Q: What is the starting design, and how does it sit on its target?

A: It is a 92-residue helical minibinder against a nucleotidyltransferase from Cyanophyceae. All structures and binding effects here are computed, not measured in a laboratory.

Target sequence: MAKTIAQLTPAERLQFDPTRNLGQSLAPQRWESAWSRLPELKKLLQDEFGATRVVVFGSLAAKETFTCWSDIDLAVWGIVPERFYAAVAVLNDQSPDIKVDLVDAERCRSLVLRQVIEDEGVEL

Starting binder: SEEEKEKELEKKLEKLQKKMRKSVKEYLEKKPNLTPEEQEEYKAKIILENVKGASKIFGLSKLDILKALQNGDEEKSNIKIEVFDEFVELIQ

Co-folded model of the target and the binder:
Amino acid sequence: MAKTIAQLTPAERLQFDPTRNLGQSLAPQRWESAWSRLPELKKLLQDEFGATRVVVFGSLAAKETFTCWSDIDLAVWGIVPERFYAAVAVLNDQSPDIKVDLVDAERCRSLVLRQVIEDEGVEL
Amino acid sequence: SEEEKEKELEKKLEKLQKKMRKSVKEYLEKKPNLTPEEQEEYKAKIILENVKGASKIFGLSKLDILKALQNGDEEKSNIKIEVFDEFVELIQ
């Protein structure tokens, strides 16, 4: 039987705070840089890889949480499986200072991740 | 003050843990009447409801909360919410 929060010391509770170091890492200028390159990334996915839909999600979609370690999180539809990793490589070549984390939305089997993308995603 | 921040954090964590434990209790009460597919759908639903709640409580994206739930298994993460680990274990 797990402890209740009231049974923890203040120091122990602080270790459960996911934001305890967040303010030290926030990177709003980096956020703006990431957003500004999204049209080009979308165009590459559409023109070179046949993408039919591109969605940005994660901390890039929630500016107040974007840090110096945050990725560009994109979900994509319409890329044939054989070309998916080539698309990942091309996007990261185009964005060498901010990692692009690409999700193949058609082959994603996580119900939870699919819903998070739908809930937070911004259609590009 | 630091004392006010500590009390506010305690209340946030208590609210989150209480909701998670209620969700687990309700799931376990329904589980015997659910098909395996319905069980997976129900588990996904309560994970999402609690991820949404934690996202609002802490001001983090749902993806960041989900990554913290998974203890950064595929990514580097400085965010950890141990009460989520308890929740996931209880719905296994």

Binder helix 2 lays A44, I47 and L48 against the target's L111, V112 and Q115. On binder helix 3, L63 rests on target F57, G58 and D73, while K67 forms a salt bridge with D73. Binder F58 and L60 cover target P18 and T19.

Q: The first design is L48M/F58Y/L63V. L48 touches target V112 and Q115, F58 touches P18 and T19, and L63 touches F57, G58 and D73, with a backbone hydrogen bond to E120. What is the predicted consequence?

A: Enhanced binding, making this the template. The pose shifts: M48 also reaches target V116, Y58 grazes L22, and V63 keeps F57 and G58. Binder K62 gains a salt bridge to target E120, and binder D64 a hydrogen bond to S70. These polar pairings may help, but no single substitution can be credited.

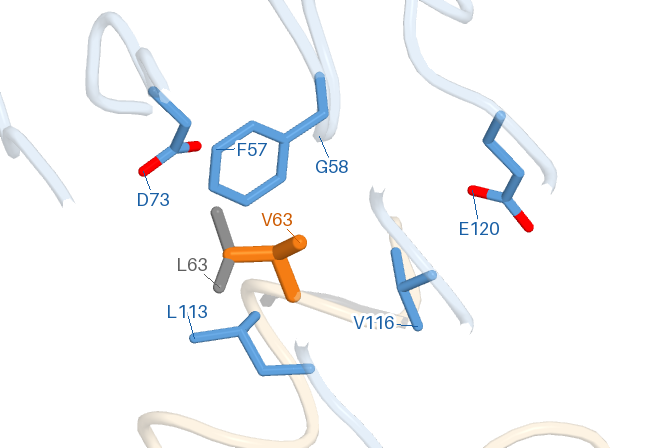
L63V near target F57 and G58, with the old side chain gray, the new one orange and target residues blue. Throughout, dashed lines are the polar contacts of just the one model drawn; some don't hold up in repeat predictions, and the text doesn't count them.

Q: Binder E82, in helix 4, has no lasting target contact. Does E82D do anything to predicted binding?

A: Not really, it's neutral, and the template stays. The pose shifts, but the shorter acid also finds no steady partner.

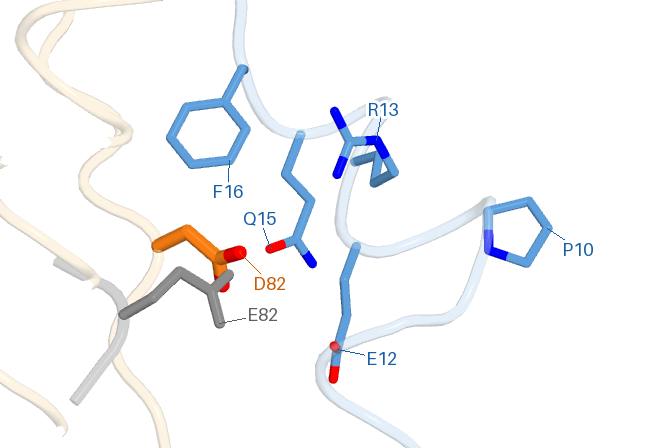
E82D with target R13, Q15 and F16.

Q: Loop residue N78 grazes target W69. Should N78G go into affinity maturation?

A: Yes; it is predicted to boost binding and joins the template. G78 only brushes target N21 and G23, but binder L60, D64 and S77 now settle against target W69. Glycine's flexibility may let the loop fit around that large ring.

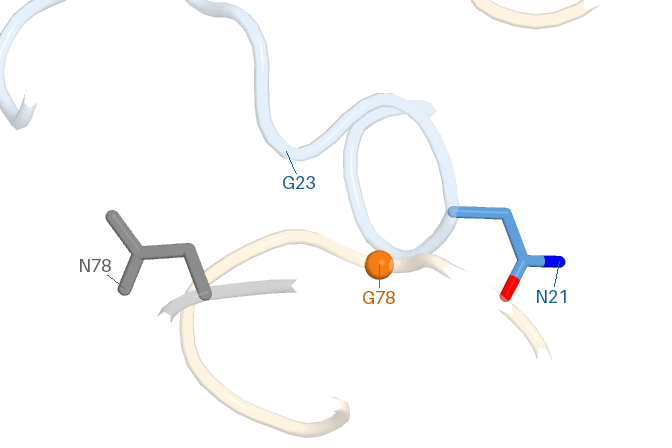
N78G near target N21 and G23, with the old binder overlaid on the new pose.

Q: Loop residues L60, K76 and S77 all touch target W69, and L60 also meets Q24. Does L60H/K76R/S77P weaken or strengthen binding?

A: It weakens predicted binding. R76 gains a salt bridge to target D71 and P77 stays on W69, but H60 moves to L22, and binder positions 60, 64 and 76 leave W69. The new bridge apparently cannot compensate.

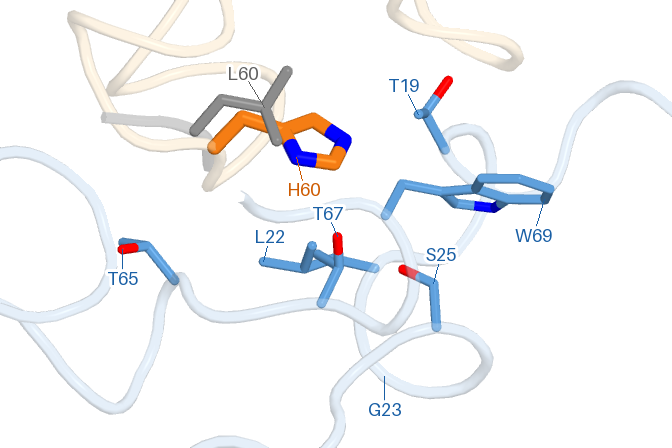
L60H with target L22 and W69.

Q: M48 lies on target V112, Q115 and V116, V63 on F57 and G58, and K76 on W69. How does binding shift with M48R/V63I/K76D?

A: Sharply downward, in the prediction. R48 hydrogen-bonds to target Q115 and I63 adds V116, but D76 has no stable partner, and binder L60 and D64 leave W69. Uncovering that ring again is a plausible cause.

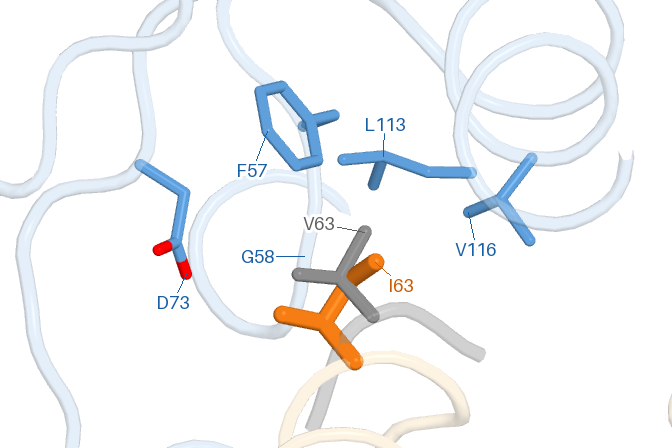
V63I with target F57, G58 and V116.

Q: K76Y alone replaces the lysine lying against target W69. What is the expected effect?

A: Reduced binding. Tyrosine hardly reaches W69, and binder L60 and D64 slip off it too. Lysine's slender, flexible chain may fit beside the ring better.

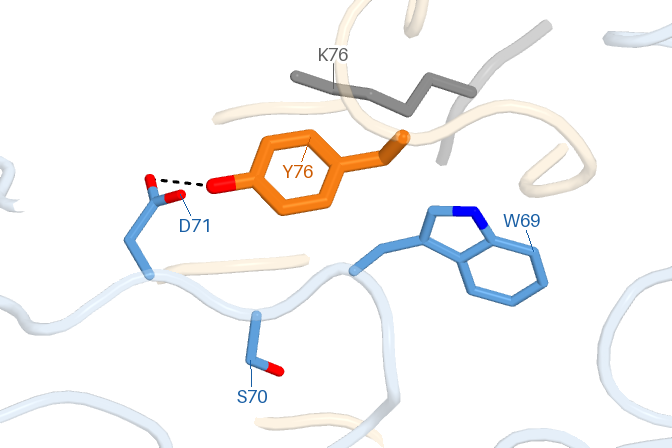
K76Y beside target W69, S70 and D71.

Q: K67 now forms salt bridges with target D71, D73 and D101. Does K67S do anything?

A: Yes, it greatly weakens predicted binding. Serine makes no lasting contact, and binder L60 and D64 lose W69. The acidic cluster probably needs a long, positive side chain to anchor the binder.

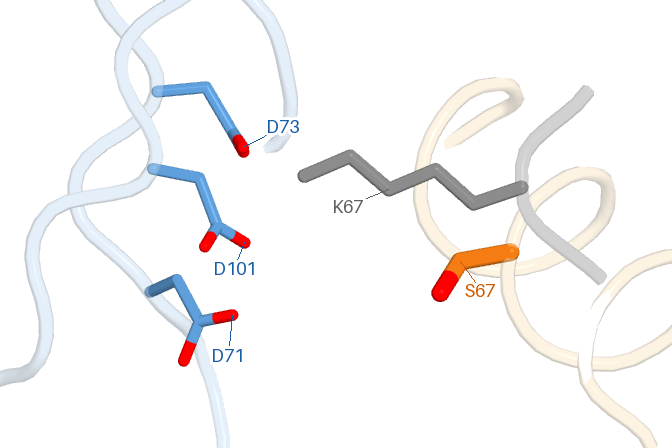
K67S facing target D71, D73 and D101.

Q: E6 has no steady partner, M48 covers target V112, Q115 and V116, and D64 touches W69 and hydrogen-bonds to S59 and S70. Is E6Y/M48I/D64L worth keeping?

A: No; it is predicted to undermine binding severely, and no reliable pose emerges. Leucine cannot make aspartate's side-chain hydrogen bonds, which is one possible cause.

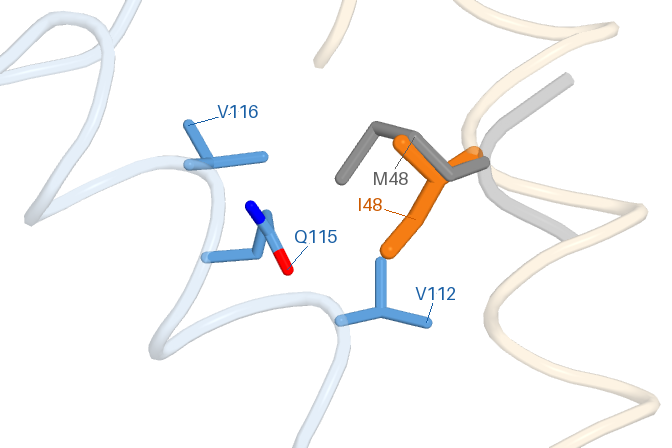
M48I near target V112, Q115 and V116, overlaid on the earlier pose.

Q: E41 brushes target L111, M48 sits on the V112 helix, and S61 touches S59. Does E41K/M48L/S61P strengthen or weaken binding?

A: It weakens it greatly in the model, and the binder docks differently. K41 still brushes target L111, L48 loses V116, and P61 meets G58 and T65. Proline may distort the approach to helix 3, though it is not tested alone.

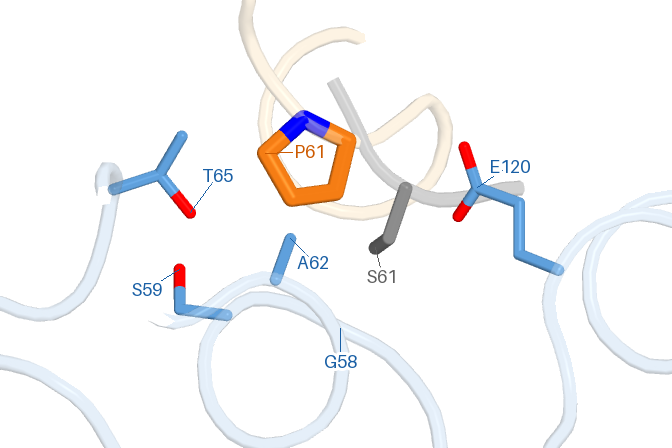
S61P near target G58, S59 and T65.

Q: Y58's backbone hydrogen-bonds to target Q24, L60 touches Q24 and W69, and K62 touches V116 and pairs with E120. Which way does Y58D/L60M/K62R move binding?

A: Far downward, by prediction. With the placement uncertain, the contacts cannot explain why.

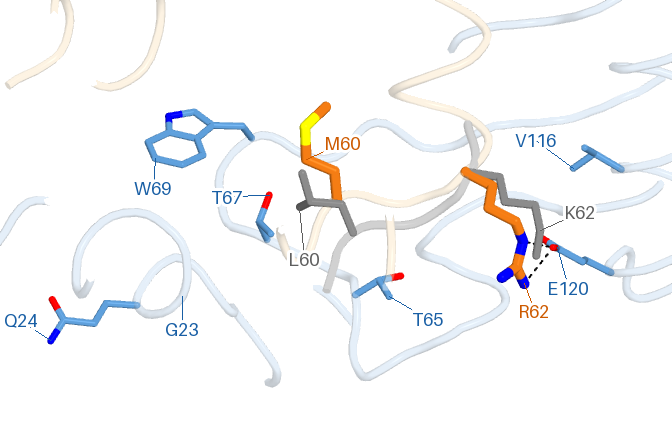
L60M and K62R with target Q24, W69, V116 and E120.

Q: E6 lacks a steady contact, V63 rests on target F57 and G58, and S77 on W69. What is predicted for E6R/V63Y/S77D?

A: Reduced binding, in a different pose. R6 reaches target L22, and Y63 adds D73, L113 and hydrogen bonds to D101 and E120, while D77 loses W69. Tyrosine may crowd the site; extra contacts need not mean a better fit.

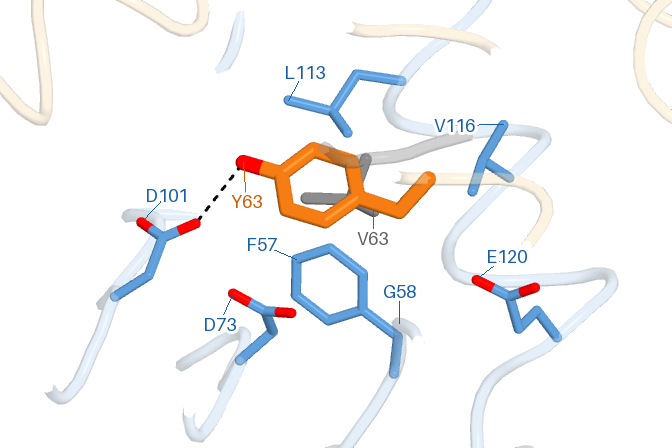
V63Y among target F57, G58, D73 and D101.

Q: E29 has no stable partner, E40 skims target L111, and V63 covers F57 and G58. Does E29K/E40K/V63G change anything?

A: Yes, predicted binding falls steeply, with no trustworthy pose. Glycine could leave a cavity and loosen helix 3, but the charge reversals may matter too.

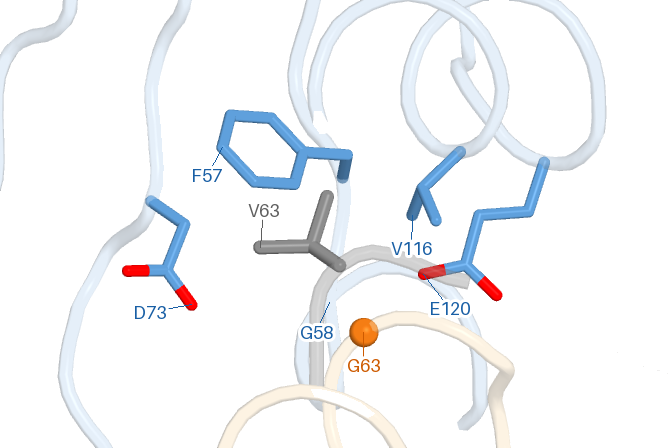
V63G near target F57 and G58.

Q: In helix 2, A44 touches target L111, M48 touches V112, Q115 and V116, and V51 has no steady contact. Should A44R/M48L/V51I go forward?

A: Yes; it is expected to boost binding and becomes the template. R44 lies along target L111 and V112 and hydrogen-bonds to Q115, L48 keeps V112 and Q115, and I51 grazes V112. Arginine's nonpolar stem and polar tip plausibly suit this mixed surface, though its contribution is not isolated.

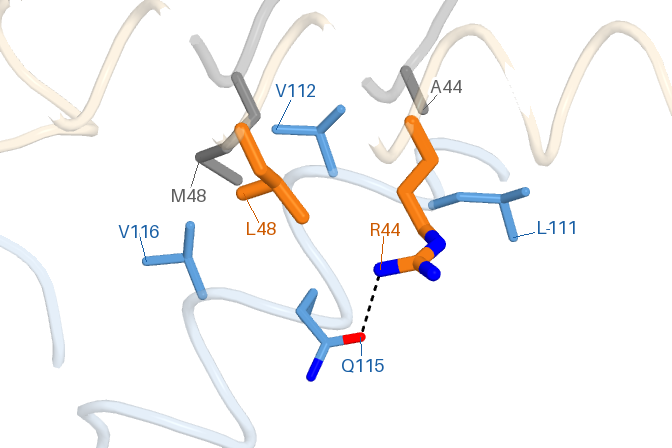
M48L and A44R against target L111, V112 and Q115.

Q: I51 grazes target V112, L60 lies on W69, and G78 brushes R20 and N21. Does I51L/L60W/G78A weaken or strengthen binding?

A: It greatly weakens predicted binding, leaving the pose unresolved. Added bulk at 60 or lost flexibility at 78 might disturb the fit around target W69.

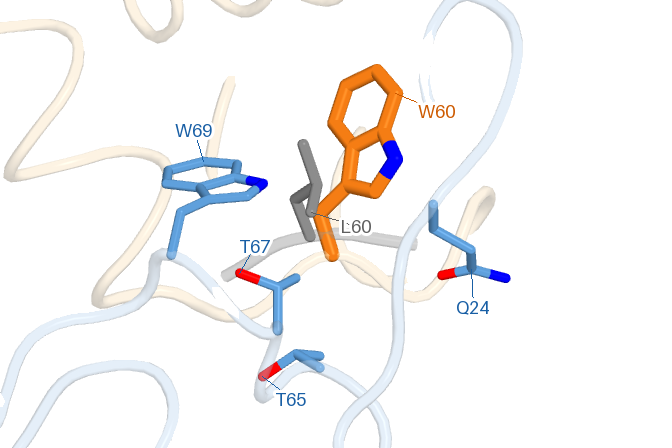
L60W near target W69, overlaid on the earlier pose.

Q: L48 meets target V112 and Q115, L60 and D64 meet W69, and D64 hydrogen-bonds to S70. How does binding respond to L48P/L60I/D64E?

A: The prediction drops sharply and gives no dependable pose. Proline inside helix 2 is a likely liability, so the subtler substitutions cannot be judged.

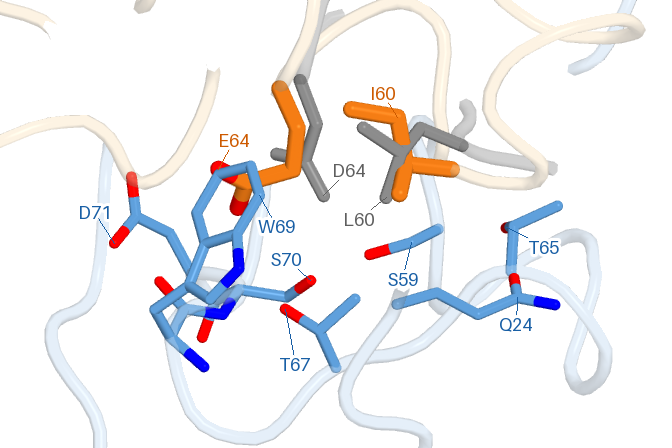
D64E and L60I near target W69 and S70, overlaid on the earlier pose.

Q: K76 lies against target W69 and makes a backbone hydrogen bond to it. What is the computed consequence of K76E?

A: Reduced binding. Glutamate still touches W69, but the hydrogen bond is gone. Since tyrosine also falls short, both lysine's shape and its charge may matter.

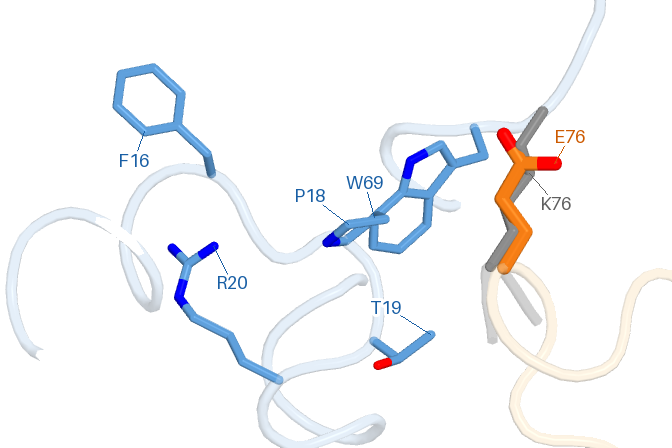
K76E with target R20 and W69.

Q: E40, in helix 2, only skims target L111. Does E40M affect binding at all?

A: Yes, it strongly weakens it in the prediction. Methionine makes fuller contact with L111, so the contacts do not account for the loss.

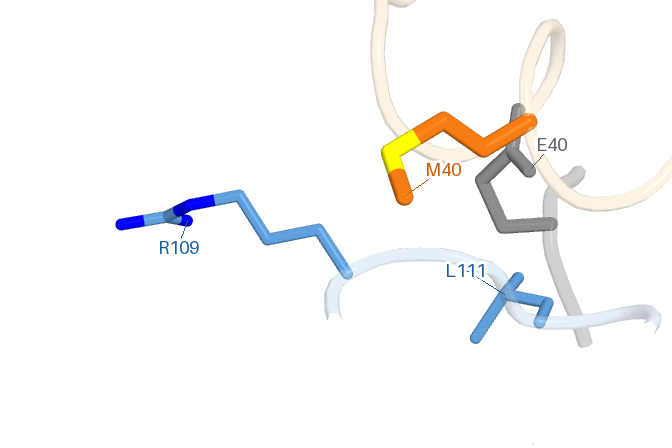
E40M near target R109 and L111.

Q: D64 touches target W69 and hydrogen-bonds to S70, E75 has no steady partner, and S77 touches W69. Does D64V/E75L/S77T belong in affinity maturation?

A: No; it is predicted to undermine binding badly. The pose shifts, with L75 on target A2 and K3, T77 grazing Q15, and V64 without a steady partner. Binder L60 leaves W69 and L48 leaves V112, so the new contacts seem poor replacements.

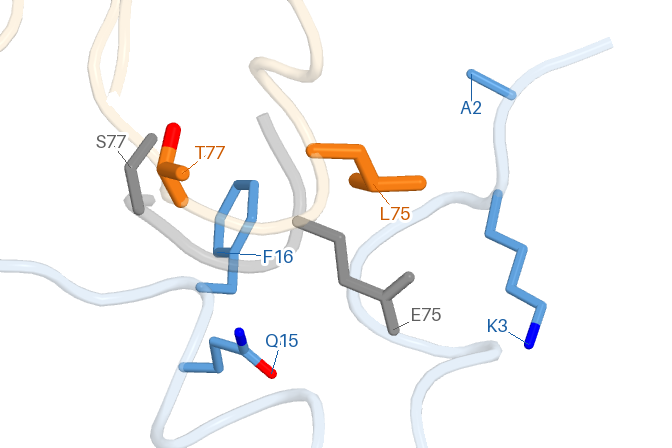
E75L and S77T near target A2, K3 and Q15, with the old binder overlaid on the new pose.

Q: Which design comes out best overall?

A: The A44R/M48L/V51I template, which differs from the start by A44R/V51I/F58Y/L63V/N78G. Its predicted binding is far better, and its interface is confidently modelled.

Final binder: SEEEKEKELEKKLEKLQKKMRKSVKEYLEKKPNLTPEEQEEYKRKIILENIKGASKIYGLSKVDILKALQNGDEEKSGIKIEVFDEFVELIQ

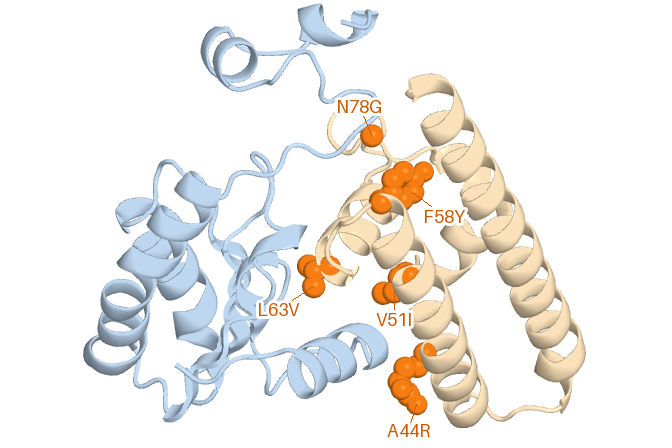
The final complex, with the target pale blue, the binder pale orange and side chains that differ from the start as orange spheres.

Q: What does this target want from a binder?

A: The predictions favor lysine at binder position 67 for the target's acidic D71, D73 and D101. They favor surrounding target W69 with binder L60, D64, K76 and S77, with glycine at 78 and D64 hydrogen-bonding to target S70.

On less isolated evidence, they favor compact V63 over target F57 and G58, and K62 paired with target E120. Against the target's L111, V112 and Q115, they favor hydrophobic I47 and L48 beside a long, hydrogen-bonding R44.

They disfavor serine at binder position 67, tyrosine or glutamate at 76, and methionine at 40. Designs that introduce proline at the interface or uncover target W69 also fare poorly, even when they gain contacts elsewhere.